A glutamate is the most distinctive residue of this binding site: it carries a negative charge in a stretch of helix whose neighbours in sequence are almost all hydrophobic. It belongs to the IIA component of a mannose/fructose/sorbose-family PTS system from *Helcococcus kunzii*, a family of proteins that relays phosphate during bacterial sugar uptake. The sequence studied here may be one domain of the full protein.

Target sequence: MKLVICTHGKSAKELLESAEMIAGKQDNVVSLDFTDGCDLEELKSNLKKEILGDNNSVIVMVDLKGGTPFNLAFPFVIEKENCQMITGVNVAMLIEFFLSRTSIESIDQLVDSVIECGKESIDKISNLNQDKENEIFDDGI

The glutamate is Glu96 of the target. Around it lie the target's Ile22, Ala23, Ala92, Ile95, Phe98 and Leu99, which form a greasy surface, while Glu116, Glu120 and Glu133 add further negative charge. The target's Phe137 and Ile141 lie in a loop near its C-terminus.

The starting binder is a 78-residue minibinder built from three helices.

Starting binder sequence: SVREAAIKFLRFMAKRLLRRLRRVVGQYRTGSGGSPAKAANEIRILLEMLSNIIPLLRDLGDYRLARQIEEAIAEILS

Modelled complex:
């Protein structure tokens, strides 16, 4: 199963590098950056090639729903039968994808797992939470 | 603090990976859960990811959590 990451700025590449600190170097993944002054037709052509030009199932991760990466990728995602798109990409989602693609064959189940992991990884940090974190950990891993 | 937030994220990921490791190792030992070759490969990947988390925690100064993860791996694999 292939991953295509497309974001505003250079964050697609940097998010991938952060995830690879934990998951190790990953194959079958492409990061595409939407930067100021980039050729939009070239970006669209690269998205088309990476999504439609692969016989594997493809997951597309973008940063912002309704942003340029989303809008450029969307026609190709809906054209391809074995393709789904996820918004709001973060490091936890990438790690979960790299783990779960090795054992989960269902694209729906994989996408649901990635989204659940990404949401669960988001947290509010404050002085009040520090004591609770210590107690929560005593139920073991 | 930034250090505490990083440790919290690594704890989150380690707990998730260890829970999955325990499940897959159990399935592998009992012959349940499908292909033994797929289970063995998933165990290898899980151990690699956990082995990458441990030194990150040591770099952040949380030697206790790093030790707890090592001990959990040893217990699961015992």
């Amino acid at each position: 199963m292939k991953l295509v990451i497309c974001t505003h700025g250079k964050s697609a590449k940097e998010l991938l590098e952060s995830a690879e600190m934990i998951a190790g170097k990953q194959d079958n993944v492409v990061s595409l950056d939407f930067t100021d002054g980039c050729d939009l037709e070239e970006l669209k052509s690269n998205l088309k090639k990476e999504i439609l030009g692969d016989n594997n199932s493809v997951i597309v991760m973008v940063d912002l729903k309704g942003g340029t990466p989303f809008n450029l990728a969307f026609p190709f995602v809906i054209e391809k039968e074995n393709c789904q798109m996820i918004t709001g990409v973060n490091v936890a989602m990438l790690i979960e994808f790299f783990l779960s693609r090795t054992s989960i064959e269902s694209i729906d189940q994989l996408v649901d797992s990635v989204i659940e992991c990404g949401k669960e990884s988001i947290d509010k940090i404050s002085n009040l939470n520090q004591d609770k974190e210590n107690e929560i950990f005593d139920d073991g891993i | 603090s930034v250090r505490e937030a990083a440790i919290k994220f690594l704890r989150f990921m380690a707990k998730r990976l260890l829970r999955r490791l325990r499940r897959v190792v159990g399935q592998y030992r009992t012959g349940s859960g499908g292909s033994p070759a797929k289970a063995a490969n998933e165990i290898r990947i899980l151990l690699e990811m956990l082995s990458n988390i441990i030194p990150l925690l040591r770099d952040l100064g949380d030697y206790r959590l790093a030790r707890q993860i090592e001990e959990a791996i040893a217990e699961i694999l015992s």

Its first helix supplies most of the contacts. The binder's Arg16 forms salt bridges with target Glu96, Glu116 and Glu120, and Phe9 and Met13 pack against Ala92 and Ile95. From the second helix, Met49 covers Ile22, Ala23 and Leu99, and the third helix reaches Phe137. Structures and binding effects alike are computed, plausible estimates rather than laboratory measurements. Each variant is compared with the current parent sequence, which is replaced only when a variant is predicted to bind better.

The first variant combines L17P, in the middle of the binder's first helix, with E48G in the second. In the parent sequence, Leu17 lies near target Leu99, and Glu48 makes only slight contact with Ile22 and Gly24. The pair is predicted to diminish binding severely, and the binder can no longer be placed reliably on the target. Proline and glycine both tend to disfavour helices, which may explain the loss, although the two effects cannot be separated.

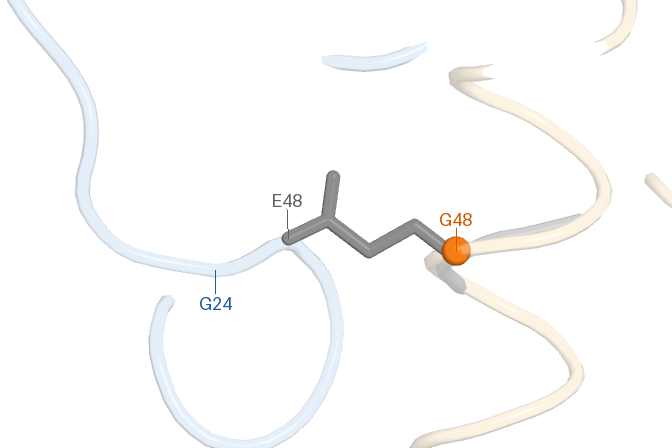
Close-up of E48G, with the old side chain in gray, the new one in orange and target Gly24 in blue. Here and below, any dashes link polar atoms that lie close in one sampled model; the description keeps to bonds found in a majority of the models.

The next variant carries M49L alone. Met49 of the binder sits on the target's Ile22, Ala23 and Leu99. This mutation is predicted to destabilize the complex strongly, again leaving no dependable placement. Leucine is also hydrophobic but is shorter than methionine, so it possibly fills this greasy surface less well.

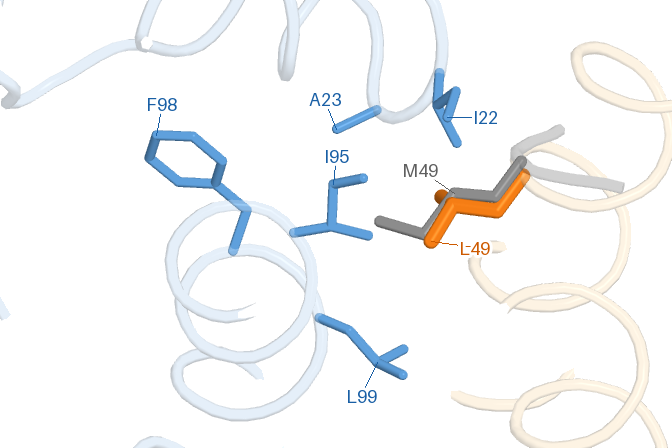
Close-up of M49L beside target residues Ile22, Ala23, Ile95, Phe98 and Leu99.

L10Y and A14V are then introduced together in the first helix. Leu10 lies at the edge of target Ile22, whereas Ala14 has no consistent contact with the target. Binding is predicted to fall sharply, with the binding pose lost. Both new side chains are bulkier than the old ones, so crowding is a possible cause, but nothing here shows which mutation matters more.

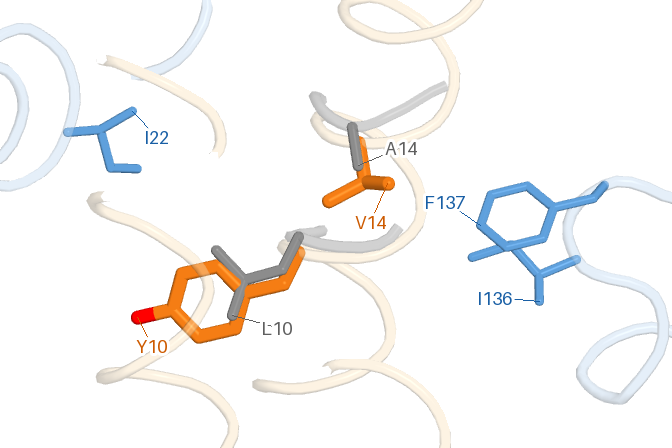
Close-up of L10Y and A14V with target residues Ile22, Ile136 and Phe137.

R20N alters a residue that engages Glu96 directly. The binder's Arg20 forms a salt bridge with that glutamate, packs against Leu99 and hydrogen-bonds to Ser100 of the target. Even so, the variant is predicted to leave binding essentially unchanged, and the parent sequence is kept. Asn20 retains only a light contact with Leu99. Arg16 also pairs with Glu96 in the parent sequence, which may make the charge at position 20 partly dispensable.

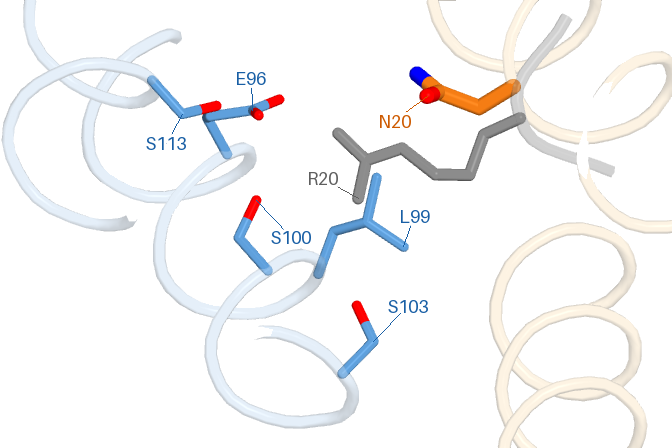
Close-up of R20N with target residues Glu96, Leu99, Ser100, Ser103 and Ser113.

The same position changes again in R20H + A72R. Arg20 has the contacts just described, and Ala72, in the third helix, has no steady contact with the target. Together the mutations are predicted to boost binding, and both enter the parent sequence. His20 hydrogen-bonds to Glu96 and packs on Leu99, while the side chain of Arg72 hydrogen-bonds to the backbone of target Ile141 and packs against that residue. The added contacts at position 72 offer one plausible reason, but the benefit cannot be assigned to either mutation alone.

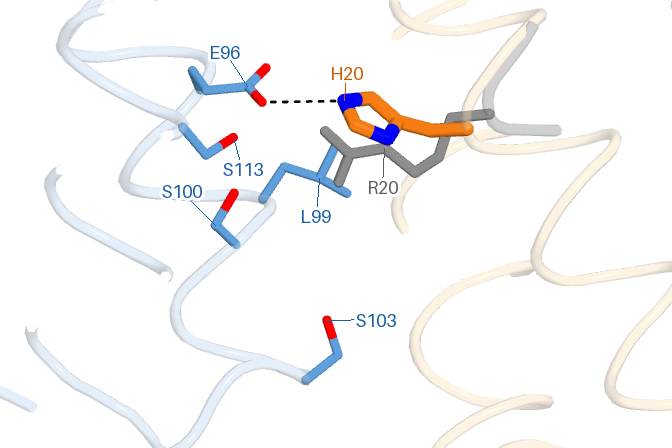
Close-up of R20H with target residues Glu96, Leu99, Ser100, Ser103 and Ser113.

M49F returns to the greasy surface under the second helix. In the new parent sequence, Met49 touches target residues Ile22, Ala23, Phe98 and Leu99. Phenylalanine here is predicted to stabilize the complex, and M49F is carried forward. Phe49 keeps all four contacts and adds Ile95, while the binder's Glu42 now also packs on Ser103. A large, flat aromatic ring probably suits this broad hydrophobic area.

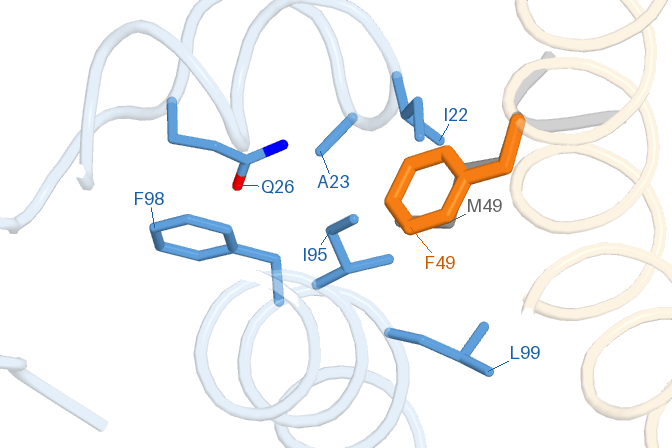
Close-up of M49F with target residues Ile22, Ala23, Gln26, Ile95, Phe98 and Leu99.

L46M + R72A pairs a mutation in the second helix with one in the third. Leu46 packs on target Leu99; Arg72 packs on Phe137 and hydrogen-bonds through its side chain to the backbone of Ile141. The variant is predicted to diminish binding greatly. Met46 still covers Leu99, but Ala72 only grazes Phe137, and contacts from the binder's Arg16 and His20 to Glu96 are lost. Alanine is too small and nonpolar to replace what arginine does, though the contribution of L46M remains unknown.

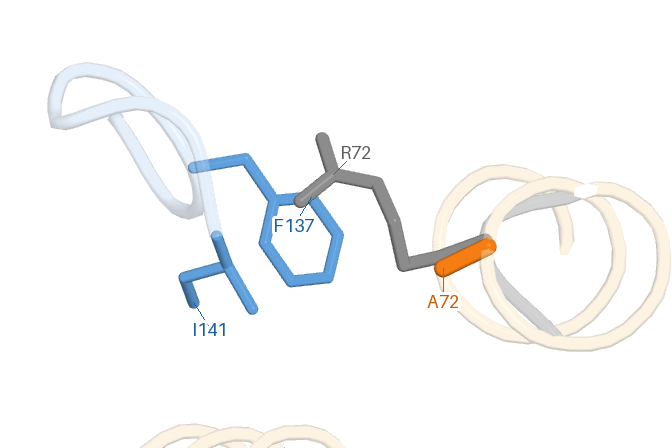
Close-up of R72A with target residues Phe137 and Ile141.

A5F places an aromatic ring near the start of the first helix, where Ala5 makes no lasting contact with the target. The variant is predicted to diminish binding, despite a new contact between Phe5 and target Ile125. The contacts alone do not explain this result. The much larger side chain may simply fit poorly in its surroundings.

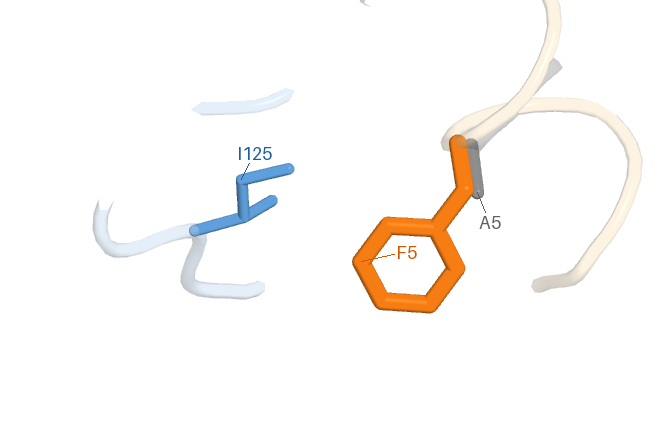
Close-up of A5F beside target Ile125.

R22K exchanges one positively charged residue for another. The side chain of Arg22 hydrogen-bonds to the backbone of target Ile141. No meaningful change in binding is predicted, so the parent sequence stands. Lys22 only skims Gly140 and Ile141, and the binder's Arg72 shifts, giving up its packing on Phe137 for a hydrogen bond to the backbone of Gly140. The preserved charge and this exchange of contacts may together balance the loss.

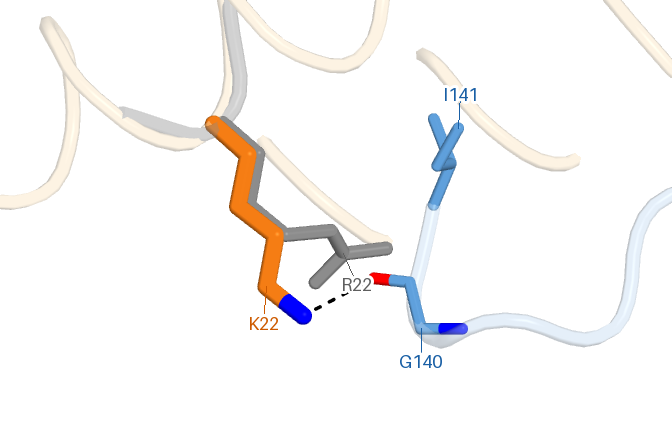
Close-up of R22K with target residues Gly140 and Ile141.

I53R + L65Q replaces two hydrophobic residues with polar ones. Ile53, in the second helix, packs on target Ile22, and Leu65, in the third, packs on Ile136. The combination is predicted to destabilize the complex severely, and no trustworthy pose remains. Putting a charged group and a polar amide where greasy contacts stood is a likely cause, although the two mutations are not tested separately.

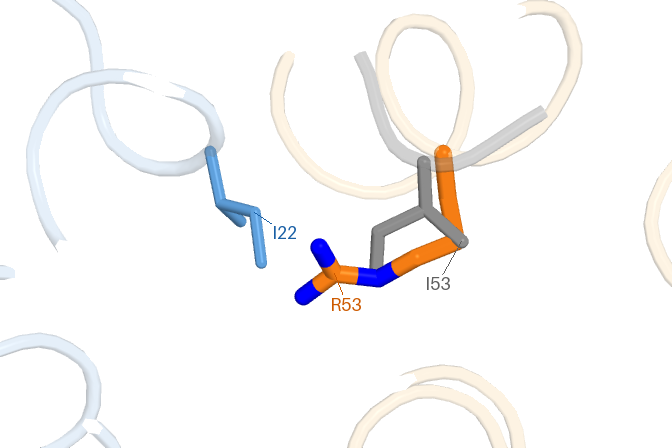
Close-up of I53R beside target Ile22, with the variant laid onto the earlier design's pose.

L10V + E42S shortens one side chain in each of the first two helices. Leu10 lightly touches target Ile22, while Glu42 hydrogen-bonds to Ser103 and packs against it. The pair is predicted to diminish binding. Val10 loses its contact, and Ser42 stays near Thr102 and Ser103 without the hydrogen bond; a new contact between the binder's Leu56 and Ile22 does not make up the difference. Serine is shorter than glutamate and uncharged, but the share owed to each mutation is unresolved.

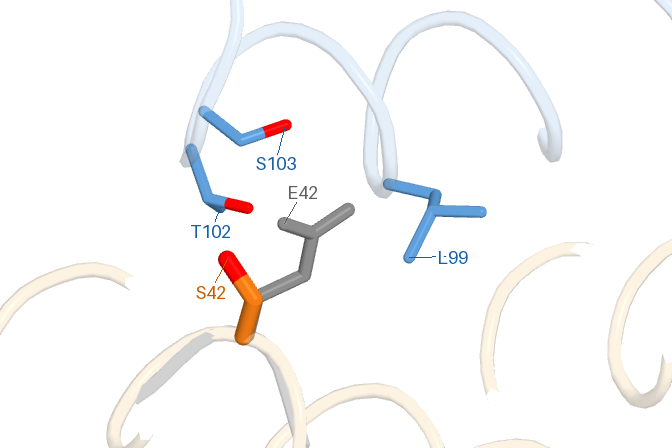
Close-up of E42S with target residues Leu99, Thr102 and Ser103.

F49M + R72A reverts two mutations of the parent sequence at once. Phe49 packs on target residues Ile22, Ala23, Ile95, Phe98 and Leu99, and Arg72 contacts Phe137 and the backbone of Ile141. Binding is predicted to weaken. Met49 keeps only Ala23, Phe98 and Leu99, Ala72 retains a faint contact with Phe137, and the binder's Leu18 no longer packs on that phenylalanine. Smaller hydrophobic coverage fits the result, without separating the two reversions.

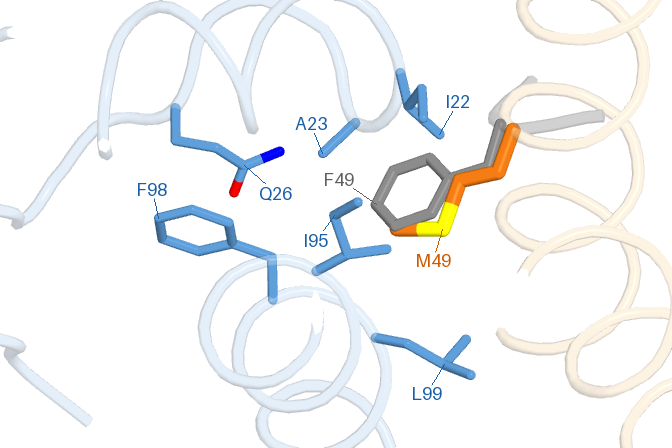
Close-up of F49M with target residues Ile22, Ala23, Gln26, Ile95, Phe98 and Leu99.

M13N introduces a polar amide at the centre of the first helix's contact face. Met13 packs on target Ala92 and Ile95. The mutation is predicted to diminish binding strongly. Asn13 instead contacts Ile22, and the binder's Phe9 also moves to Ile22, abandoning Ala92 and Ile95. Asparagine is probably too polar to replace methionine on this hydrophobic surface.

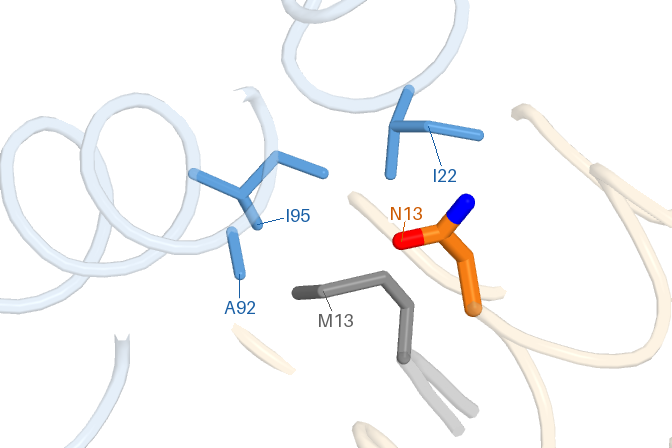
Close-up of M13N with target residues Ile22, Ala92 and Ile95.

E42D keeps the negative charge at position 42 but shortens the side chain. Glu42 hydrogen-bonds to target Ser103 and packs against it. This single mutation is predicted to destabilize the complex strongly. Asp42 makes only marginal contact with Thr102 and Ser103, and a new contact from the binder's Leu17 to Leu99 does not compensate. Reach, and not charge alone, therefore appears to matter.

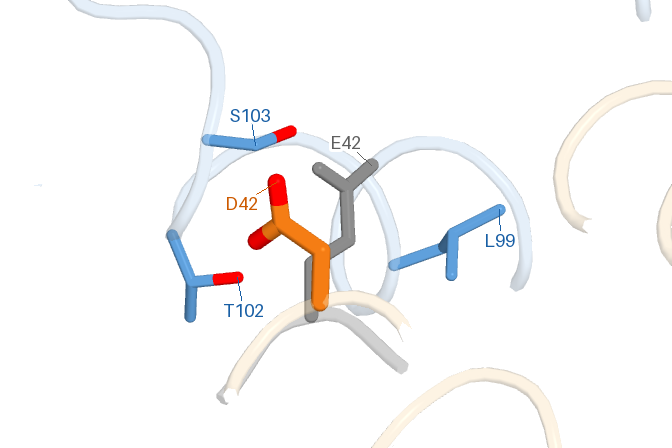
Close-up of E42D with target residues Leu99, Thr102 and Ser103.

L17A trims a side chain in the first helix that lies close to target Leu99. The variant is predicted to diminish binding markedly, although Ala17 remains near the same residue. Elsewhere, the binder's Phe9 loses Val91, His20 loses Leu99, and the hydrogen bond of Glu42 passes from Ser103 to Thr102. The direct contact is too slight to account for so large an effect; the lost hydrophobic bulk may matter in a less direct way.

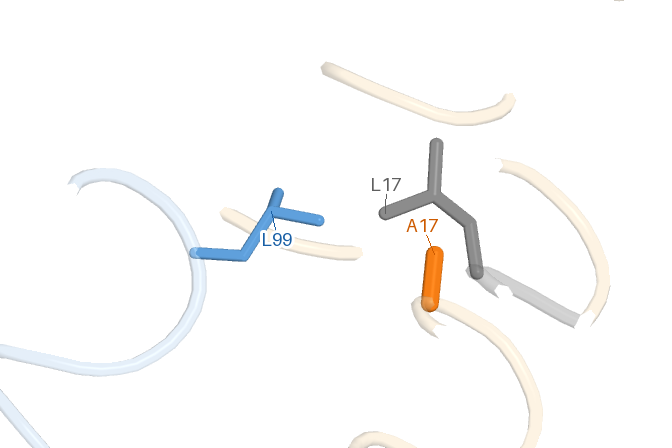
Close-up of L17A beside target Leu99.

F12R + N52L changes the character of two contact residues. Phe12 packs on target Cys117, Glu120 and Ser121, while the side chain of Asn52 hydrogen-bonds to the backbone of Ile22 and packs on that residue. The variant is predicted to reduce binding drastically, and its placement becomes unreliable. Arginine lacks the aromatic ring of phenylalanine, and leucine cannot form the side-chain hydrogen bond of asparagine; either loss could contribute.

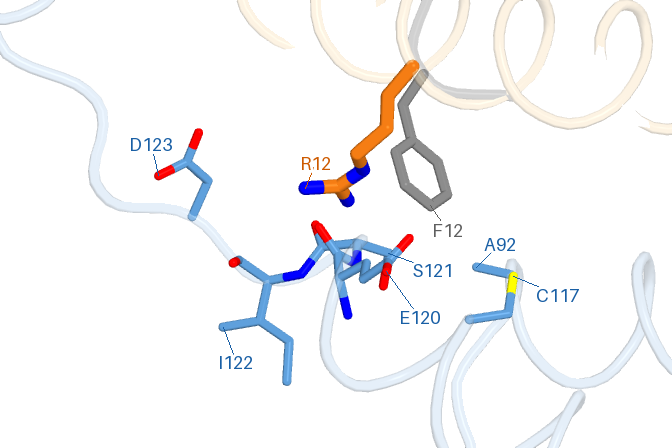
Close-up of F12R, laid onto the earlier design's pose, with target residues Ala92, Cys117, Glu120, Ser121, Ile122 and Asp123.

R19Q + E42D combines a new mutation with one already seen alone. Arg19 packs on target Ile141, and Glu42 has its usual contacts with Ser103. The complex is predicted to be strongly destabilized. Gln19 has no steady contact, and Asp42 again sits at the margin of Thr102 and Ser103, even though the binder's Lys38 gains contacts with Ser103. Since E42D alone gives a similarly large loss, the shorter acid probably contributes here, while the effect of R19Q stays open.

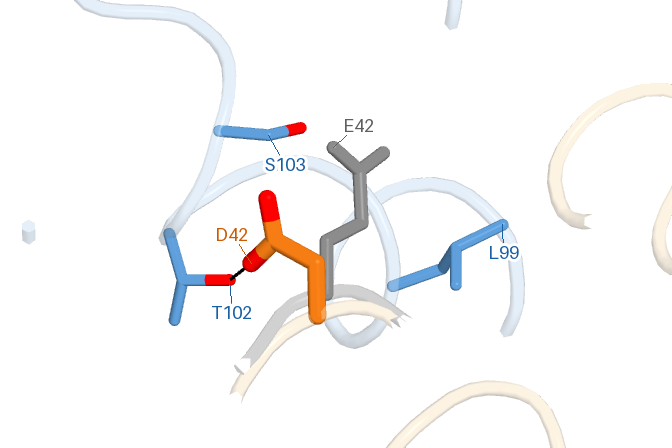
Close-up of E42D in the variant with R19Q, showing target residues Leu99, Thr102 and Ser103.

V2A + K8R makes two modest substitutions in the first helix. Val2 has no steady contact with the target, and Lys8 packs on Ile125 and Glu133. The pair is predicted to boost binding, and both mutations join the parent sequence. Arg8 keeps the same two contacts, Ala2 still has none, and the binder's Leu10 and His20 gain packing on Ile22 and Glu96. Arginine preserves the positive charge beside Glu133, but the contacts do not clearly explain the gain or divide it between the mutations.

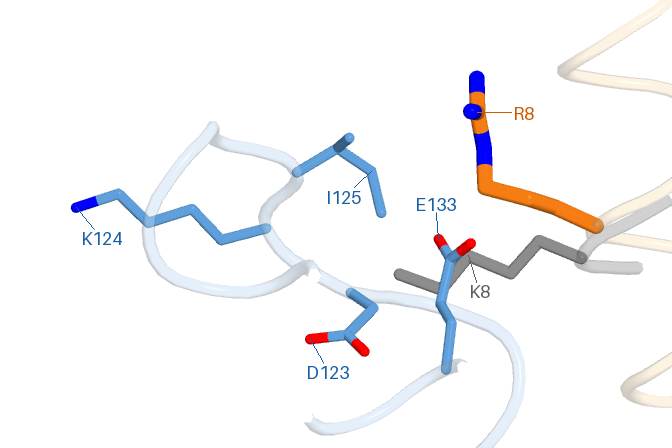
Close-up of K8R with target residues Asp123, Lys124, Ile125 and Glu133.

This last parent sequence is the best design overall. It differs from the starting binder by V2A, K8R, R20H, M49F and A72R, and it is predicted to bind much more strongly, with a confidently modelled interface. Whether it binds in reality is unknown.

Final binder sequence: SAREAAIRFLRFMAKRLLRHLRRVVGQYRTGSGGSPAKAANEIRILLEFLSNIIPLLRDLGDYRLARQIEERIAEILS

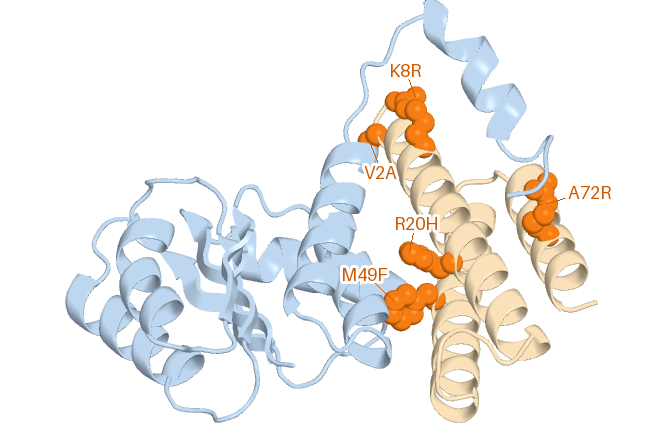
The whole final complex, with the target in pale blue, the binder in pale orange and the side chains that differ from the start as orange spheres.

Taken together, the predictions favor a binder that joins a broad hydrophobic face to well-placed charge. Position 49 calls for a large aromatic side chain over the target's Ala23, Ile95, Phe98 and Leu99: phenylalanine is favored over methionine, and leucine fares badly in the original background. Position 13 favors methionine over asparagine against Ala92 and Ile95. Leucine is preferred to alanine at position 17, even though its direct contact is slight, and position 5 is better left small than filled with phenylalanine. Hydrophobic residues at positions 10, 53 and 65, and phenylalanine at position 12, also look worth keeping, but their replacements were tested only in combinations.

Among the polar positions, 42 wants the full length of glutamate near Thr102 and Ser103, since aspartate is predicted to be much worse. Asn52 offers a side-chain hydrogen bond to the backbone of Ile22, though its importance is not isolated. The target's acidic residues suit positive partners: in the final model, Arg16 pairs with Glu96, Glu116 and Glu120, and Arg11 pairs with Glu133. Not every charged contact is equally demanding, however. Position 20 accepts asparagine in place of arginine without a predicted loss, and position 22 accepts lysine. Histidine at position 20 and arginine at positions 8 and 72 occur in favored combinations, so their separate value remains uncertain. What the predictions advise against is placing polar groups on the greasy surface, shortening the side chains that cover it, or putting proline or glycine within the helices, with the last point resting on a single paired variant.